The binding site on the Arabidopsis thaliana histidine kinase CKI1 posed a mixed chemical problem. One helix presented a hydrophobic patch beside a run of flexible, positively charged lysines, while the neighbouring strand offered acidic side chains and backbone hydrogen-bonding groups. An antibody Fv had to accommodate both surfaces.

Target sequence: RVLVVDDNFISRKVATGKLKKMGVSEVEQCDSGKEALRLVTEGLTQREEQGSVDKLPFDYIFMDCQMPEMDGYEATREIRKVEKSYGVRTPIIAVSGHDPGSEEARETIQAGMDAFLDKSLNQLANVIREIESK

Starting Fv: VH: QVQLVQSGAEVKKPGASVKVSCKASGYTFTSYYMHWVRQAPGQGLEWMGYINPSGGSTKYHQNFKDRVTMTRDTSISTAYMELSRLRSDDTAVYYCARELYTGDTYDAFDIWGQGTTVTVSS VL: DIVMSQSPSSLSASVGDRVTITCKSSQSVLYSSDNKNYLAWYQQKPGKSPKLLIYWASTRESGVPDRFSGSGSGTDFTLTISSLQPEDFATYYCQQYYDYPTFGQGTKLEIK

All complexes were modelled, and all binding outcomes were predicted from them rather than measured. HC and LC mark the binder's heavy and light chains, and residues without either label belong to the target. Numbering runs sequentially along each chain, not by an antibody scheme. The starting Fv served as the first lead.

## Candidate 1

Carrying HC Thr102Ser, Asp104Glu and Thr105Trp, the Fv was predicted to be a far weaker binder than the starting design. Of these CDR-H3 residues, only HC Asp104 had made a steady contact, against target Lys18. The candidate could not be placed reliably on the target, so the cause remained unresolved, and it was discarded.

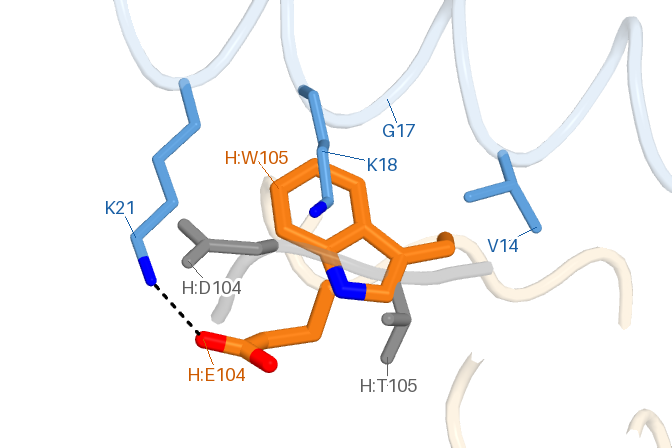
HC Thr105Trp and Asp104Glu near target Val14, Gly17, Lys18 and Lys21, with old side chains gray, new ones orange and target residues blue. Only one of the repeated predictions is pictured each time, with dashes for its possible hydrogen bonds; a bond that most other predictions lack is treated as absent in the text.

## Candidate 2

Introducing HC Tyr106Glu gave much looser predicted binding, and the current lead was kept. The tyrosine had rested against target Lys13. Although glutamate could in principle pair with lysine, no dependable binding geometry emerged, suggesting that the ring's packing surface mattered more than an opposite charge.

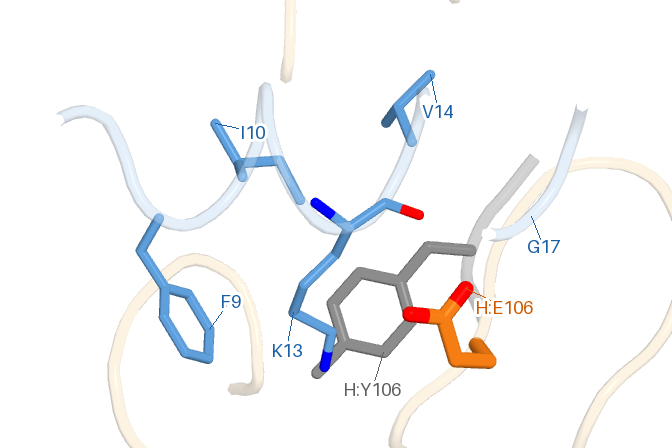
HC Tyr106Glu near target Phe9, Ile10, Lys13, Val14 and Gly17.

## Candidate 3

The computed affinity of the HC Asp107Gly variant appeared slightly higher, and it became the current lead. Neither residue contacted the target steadily, but HC Tyr33 gained a hydrogen bond to the backbone of target Val27. Any benefit was probably indirect, perhaps through a change in loop shape.

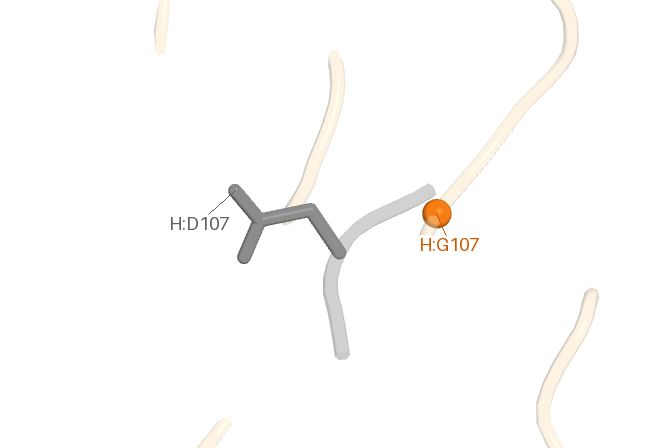
HC Asp107Gly, with no target residue close enough to be drawn.

## Candidate 4

For the variant with HC Asp104Glu and LC Pro101Tyr, predicted binding strength stayed about the same. The new tyrosine reached target Phe9, whereas the glutamate only grazed Gly17. HC Tyr33 and HC Asn52 lost hydrogen bonds to the Val27 backbone, and HC Tyr101 lost its packing against Gly17, possibly cancelling the gain. Neither replacement was kept.

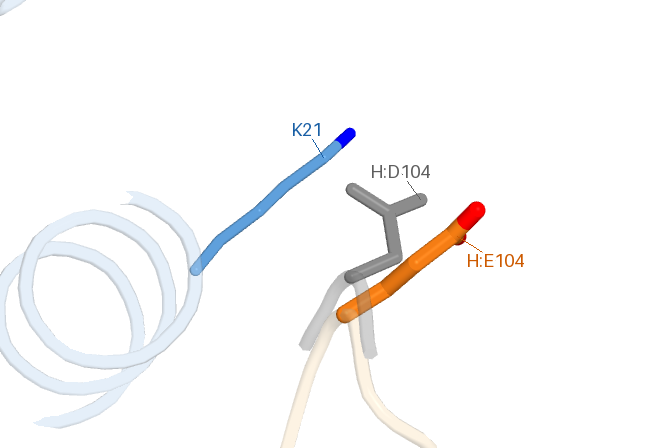
HC Asp104Glu near target Lys21.

## Candidate 5

With HC Thr30Lys, Thr105Tyr and Gly107Ser present, the modelled hold on the target was essentially unchanged, and the current lead stood. HC Lys30 formed a salt bridge with target Glu26, while the other two made no steady contact. Hydrogen bonds along the strand were traded, with gains at the Ser25 and Gln29 backbones and losses at the Val27 backbone and Gln29 side chain.

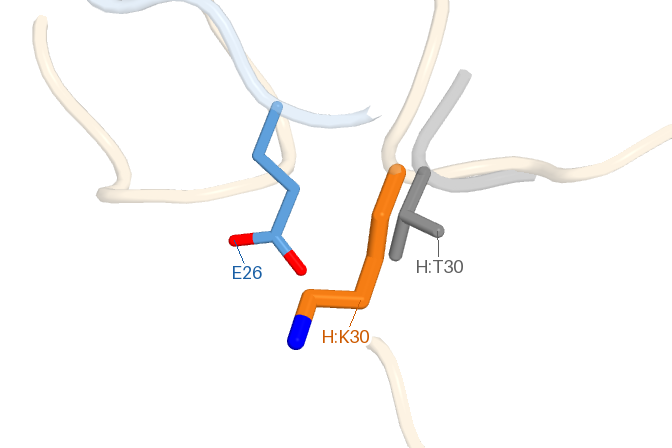
HC Thr30Lys near target Glu26.

## Candidate 6

With HC Thr30Lys and Leu100Gly, the predicted interaction benefited, making this the current lead. HC Lys30 again paired with target Glu26. HC Gly100 made no steady contact, but HC Tyr50 and HC Glu99 now packed against Lys13, and HC Tyr106 exchanged Thr16 for Ile10. HC Tyr101 lost hydrogen bonds to the target backbone. Removing the leucine may have let CDR-H3 resettle, although neither replacement was tested alone.

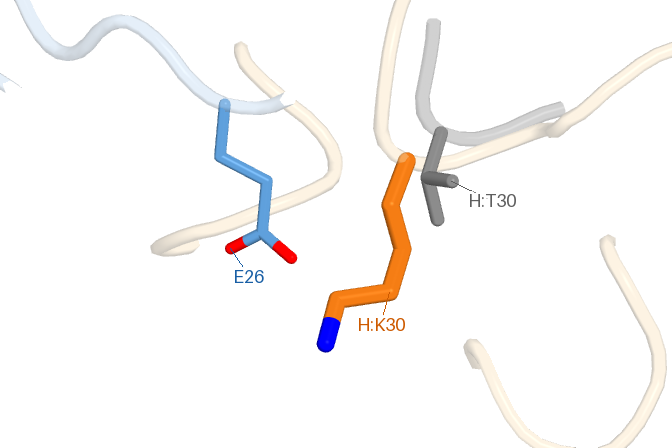
HC Thr30Lys beside target Glu26.

## Candidate 7

Carrying HC Gly100Leu, Thr105Val and Gly107Ser, the Fv was expected to bind more weakly than the current lead and was dropped. None of the new residues engaged the target steadily, whereas HC Thr105 had brushed Gly17 and Lys18. Despite new packing elsewhere, HC Tyr50 left Lys13 and LC Tyr38 left Val14. This fitted a preference for glycine at HC position 100 without establishing it.

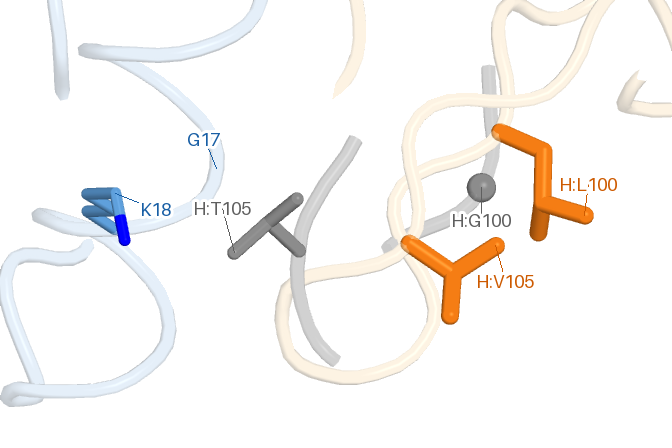
HC Thr105Val and Gly100Leu, shown with target Gly17 and Lys18.

## Candidate 8

Introducing HC Tyr101Met, HC Thr105Leu and LC Tyr31Ser produced far looser computed binding, with no reliable bound arrangement, so the current lead remained. HC Tyr101 had lain against target Gly17 and Lys20. LC Tyr31 had covered Ile10, Ser11 and Val14 and hydrogen-bonded to Ser11. Removing both rings plausibly undermined both ends of the helical site, but their contributions could not be separated.

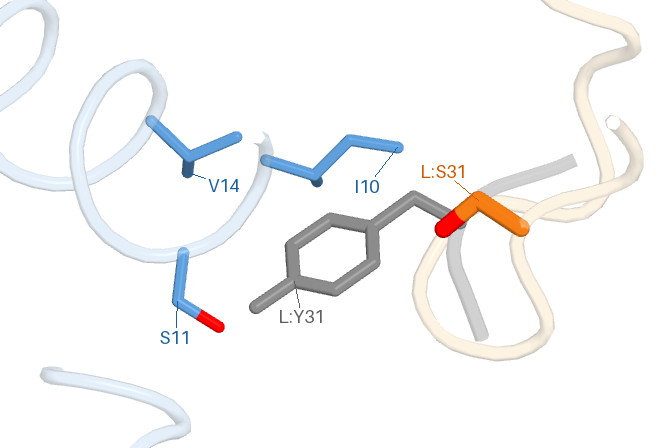
LC Tyr31Ser near target Ile10, Ser11 and Val14.

## Candidate 9

With HC Lys30Asn, Ser54Arg and Ser57Tyr, predicted affinity appeared far lower, and the candidate was rejected. The salt bridge to target Glu26 disappeared, as did the serines' hydrogen bonds to Glu26 and Glu28. The arginine lay against Ser25 and Glu26 and bonded to the Ser25 backbone, while the tyrosine met Gln29 and Cys30. Added bulk apparently did not compensate for the lost polar contacts on this acidic stretch.

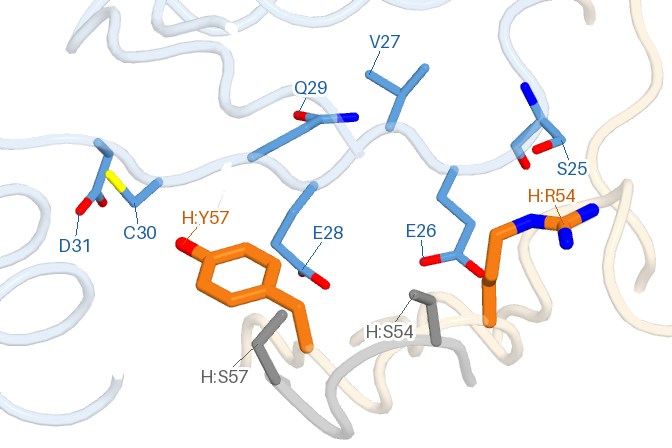
HC Ser54Arg and Ser57Tyr beside target Ser25 through Asp31.

## Candidate 10

For the variant combining HC Asp104Glu, Thr105Tyr and Gly107Ser with LC Tyr97Trp and Pro101Tyr, predicted binding strength grew, and it became the current lead.

HC Asp104 had only skimmed target Lys21. The longer glutamate formed salt bridges with Lys18 and Lys21, plus a backbone-to-backbone hydrogen bond with Lys18. HC Tyr105 packed against and hydrogen-bonded to Lys18, and LC Tyr101 met Phe9. LC Trp97 stayed marginal, and HC Ser107 made no steady contact. Elsewhere, HC Tyr101 regained its bonds to the target backbone, while HC Lys30 lost its salt bridge.

Lysine offers both a charged tip and a hydrocarbon stem, so an acid beside an aromatic ring suits it. Those two replacements had appeared separately in neutral candidates, hinting at cooperation, although the accompanying changes prevented firm attribution.

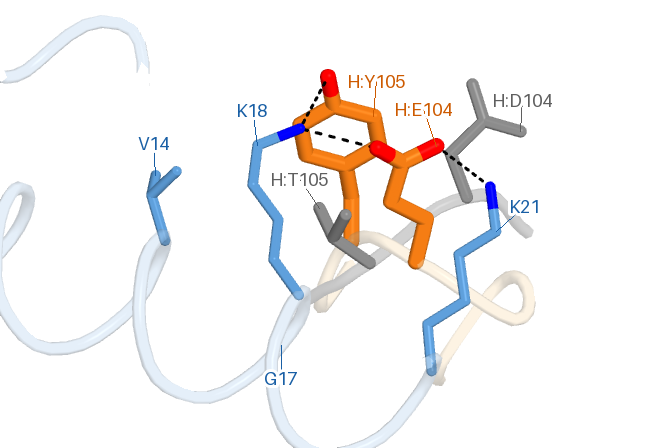
HC Asp104Glu and Thr105Tyr near target Val14, Gly17, Lys18 and Lys21.

## Candidate 11

With HC Tyr101Thr, LC Ser33Glu and LC Tyr101Val present, the modelled hold loosened greatly, and none was retained. The threonine lost the tyrosine's packing against target Gly17 and Lys20 and its hydrogen bonds to the Gly17 and Lys21 backbones. The valine no longer reached Phe9. LC Glu33 contacted Lys119 and Ser120 but sat near the like-charged Asp118. Lost aromatic contacts and repulsion may both have contributed.

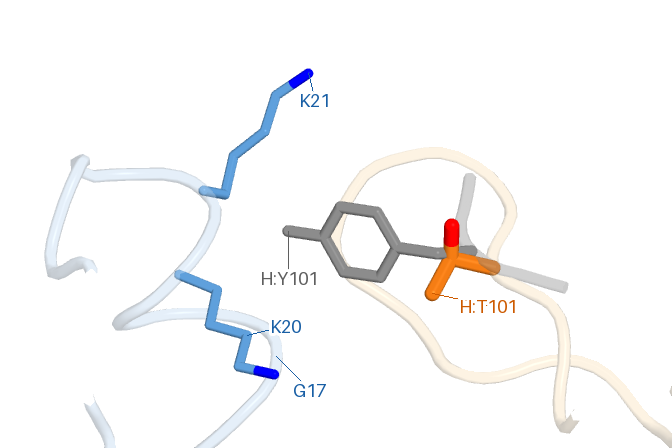
HC Tyr101Thr near target Gly17, Lys20 and Lys21.

## Candidate 12

With HC Tyr33Gln, HC Tyr105Asp and LC Tyr100Trp, the predicted interaction suffered, leaving the current lead in place. Each replacement removed a tyrosine hydrogen bond, to target Gln29, Lys18 and Arg12 respectively. The tryptophan still covered Phe9, but the aspartate did not engage Lys18 despite its complementary charge, and HC Glu104 lost its salt bridge to that lysine.

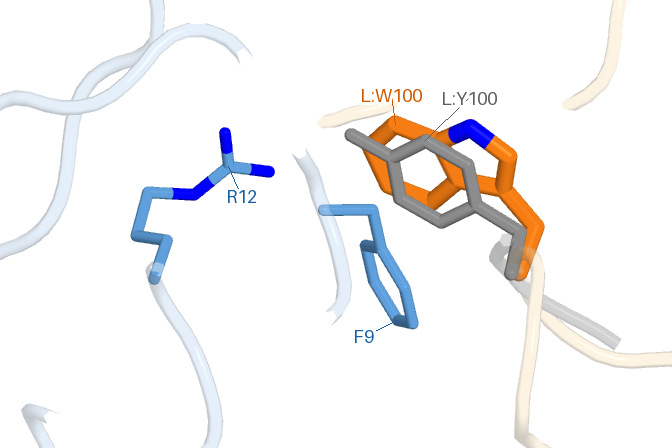
LC Tyr100Trp near target Phe9 and Arg12.

## Candidate 13

Carrying HC Lys30Thr, Ser31Asp, Lys59Ser and Ser107Val, the Fv was predicted to be a slightly stronger binder and became the current lead. HC Asp31 preserved the serine's backbone hydrogen bond to target Lys20, and the other positions had no steady contact before or after. Contacts did not explain the gain, though a more negative binder may have suited the lysine-rich helix.

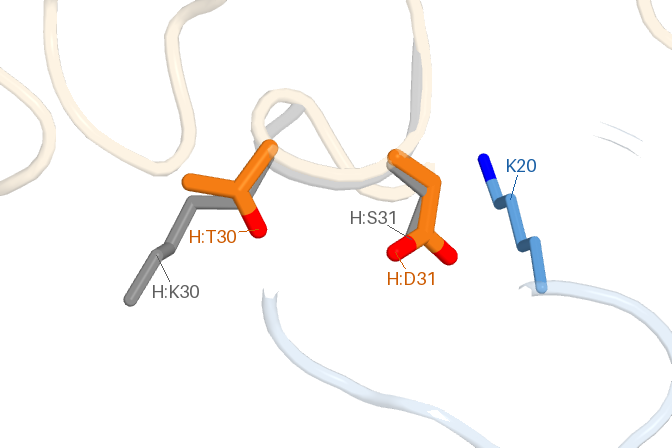
HC Ser31Asp and Lys30Thr, shown with target Lys20.

## Candidate 14

Introducing HC Gly103Asp and LC Tyr31Trp left computed binding roughly steady, and neither was adopted. The tryptophan kept the packing against target Ile10, Ser11 and Val14 but lacked the hydrogen bond to Ser11, and the aspartate found no steady partner. HC Tyr105 gained contact with Val14, perhaps offsetting polar contacts lost at Lys18 and Lys21.

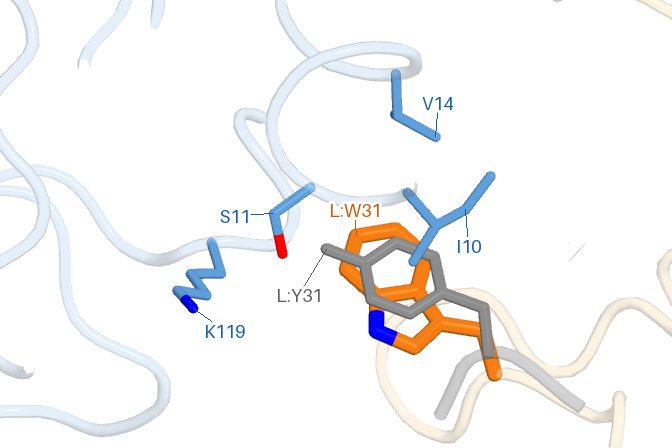
LC Tyr31Trp near target Ile10, Ser11, Val14 and Lys119.

## Resulting design and site preferences

Candidate 13 was the best design overall and was predicted to bind far better than the starting Fv. Its confidently modelled complex carried HC Ser31Asp, Lys59Ser, Leu100Gly, Asp104Glu, Thr105Tyr and Asp107Val, together with LC Tyr97Trp and Pro101Tyr.

Final Fv: VH: QVQLVQSGAEVKKPGASVKVSCKASGYTFTDYYMHWVRQAPGQGLEWMGYINPSGGSTSYHQNFKDRVTMTRDTSISTAYMELSRLRSDDTAVYYCAREGYTGEYYVAFDIWGQGTTVTVSS VL: DIVMSQSPSSLSASVGDRVTITCKSSQSVLYSSDNKNYLAWYQQKPGKSPKLLIYWASTRESGVPDRFSGSGSGTDFTLTISSLQPEDFATYYCQQWYDYYTFGQGTKLEIK

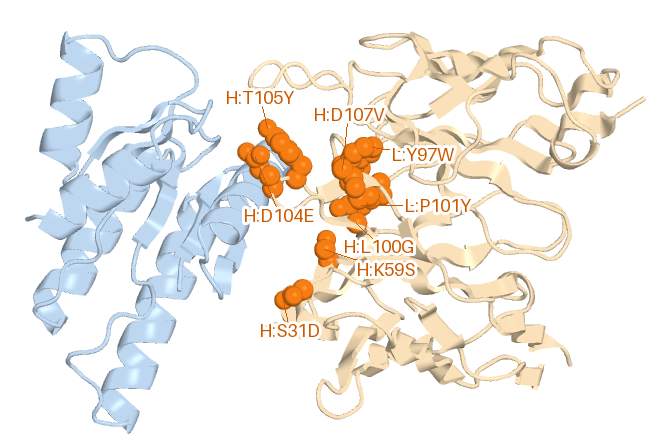
The whole final complex, with the target pale blue, the binder pale orange and side chains differing from the start as orange spheres.

The predictions favored aromatic coverage of the target helix, supported by well-placed acids. LC tyrosines at positions 31, 38, 98, 100 and 101 covered the patch formed by Phe9, Ile10 and Val14, with tryptophan apparently tolerated at LC position 31. HC tyrosines at 33, 101, 105 and 106 lay against Gly17 and the surrounding lysines, several adding hydrogen bonds. HC Glu99 paired with Lys13, and HC Glu104 with Lys18 and Lys21. HC positions 100 and 107 seemed to act indirectly, favoring glycine and an uncharged residue respectively.

The predictions disfavored exchanging interface tyrosines for smaller or acidic residues, most directly at HC position 106, and also a combination that put bulky residues at HC positions 54 and 57. Near this target's lysines, they favored negative charge alongside aromatic packing, not in place of it.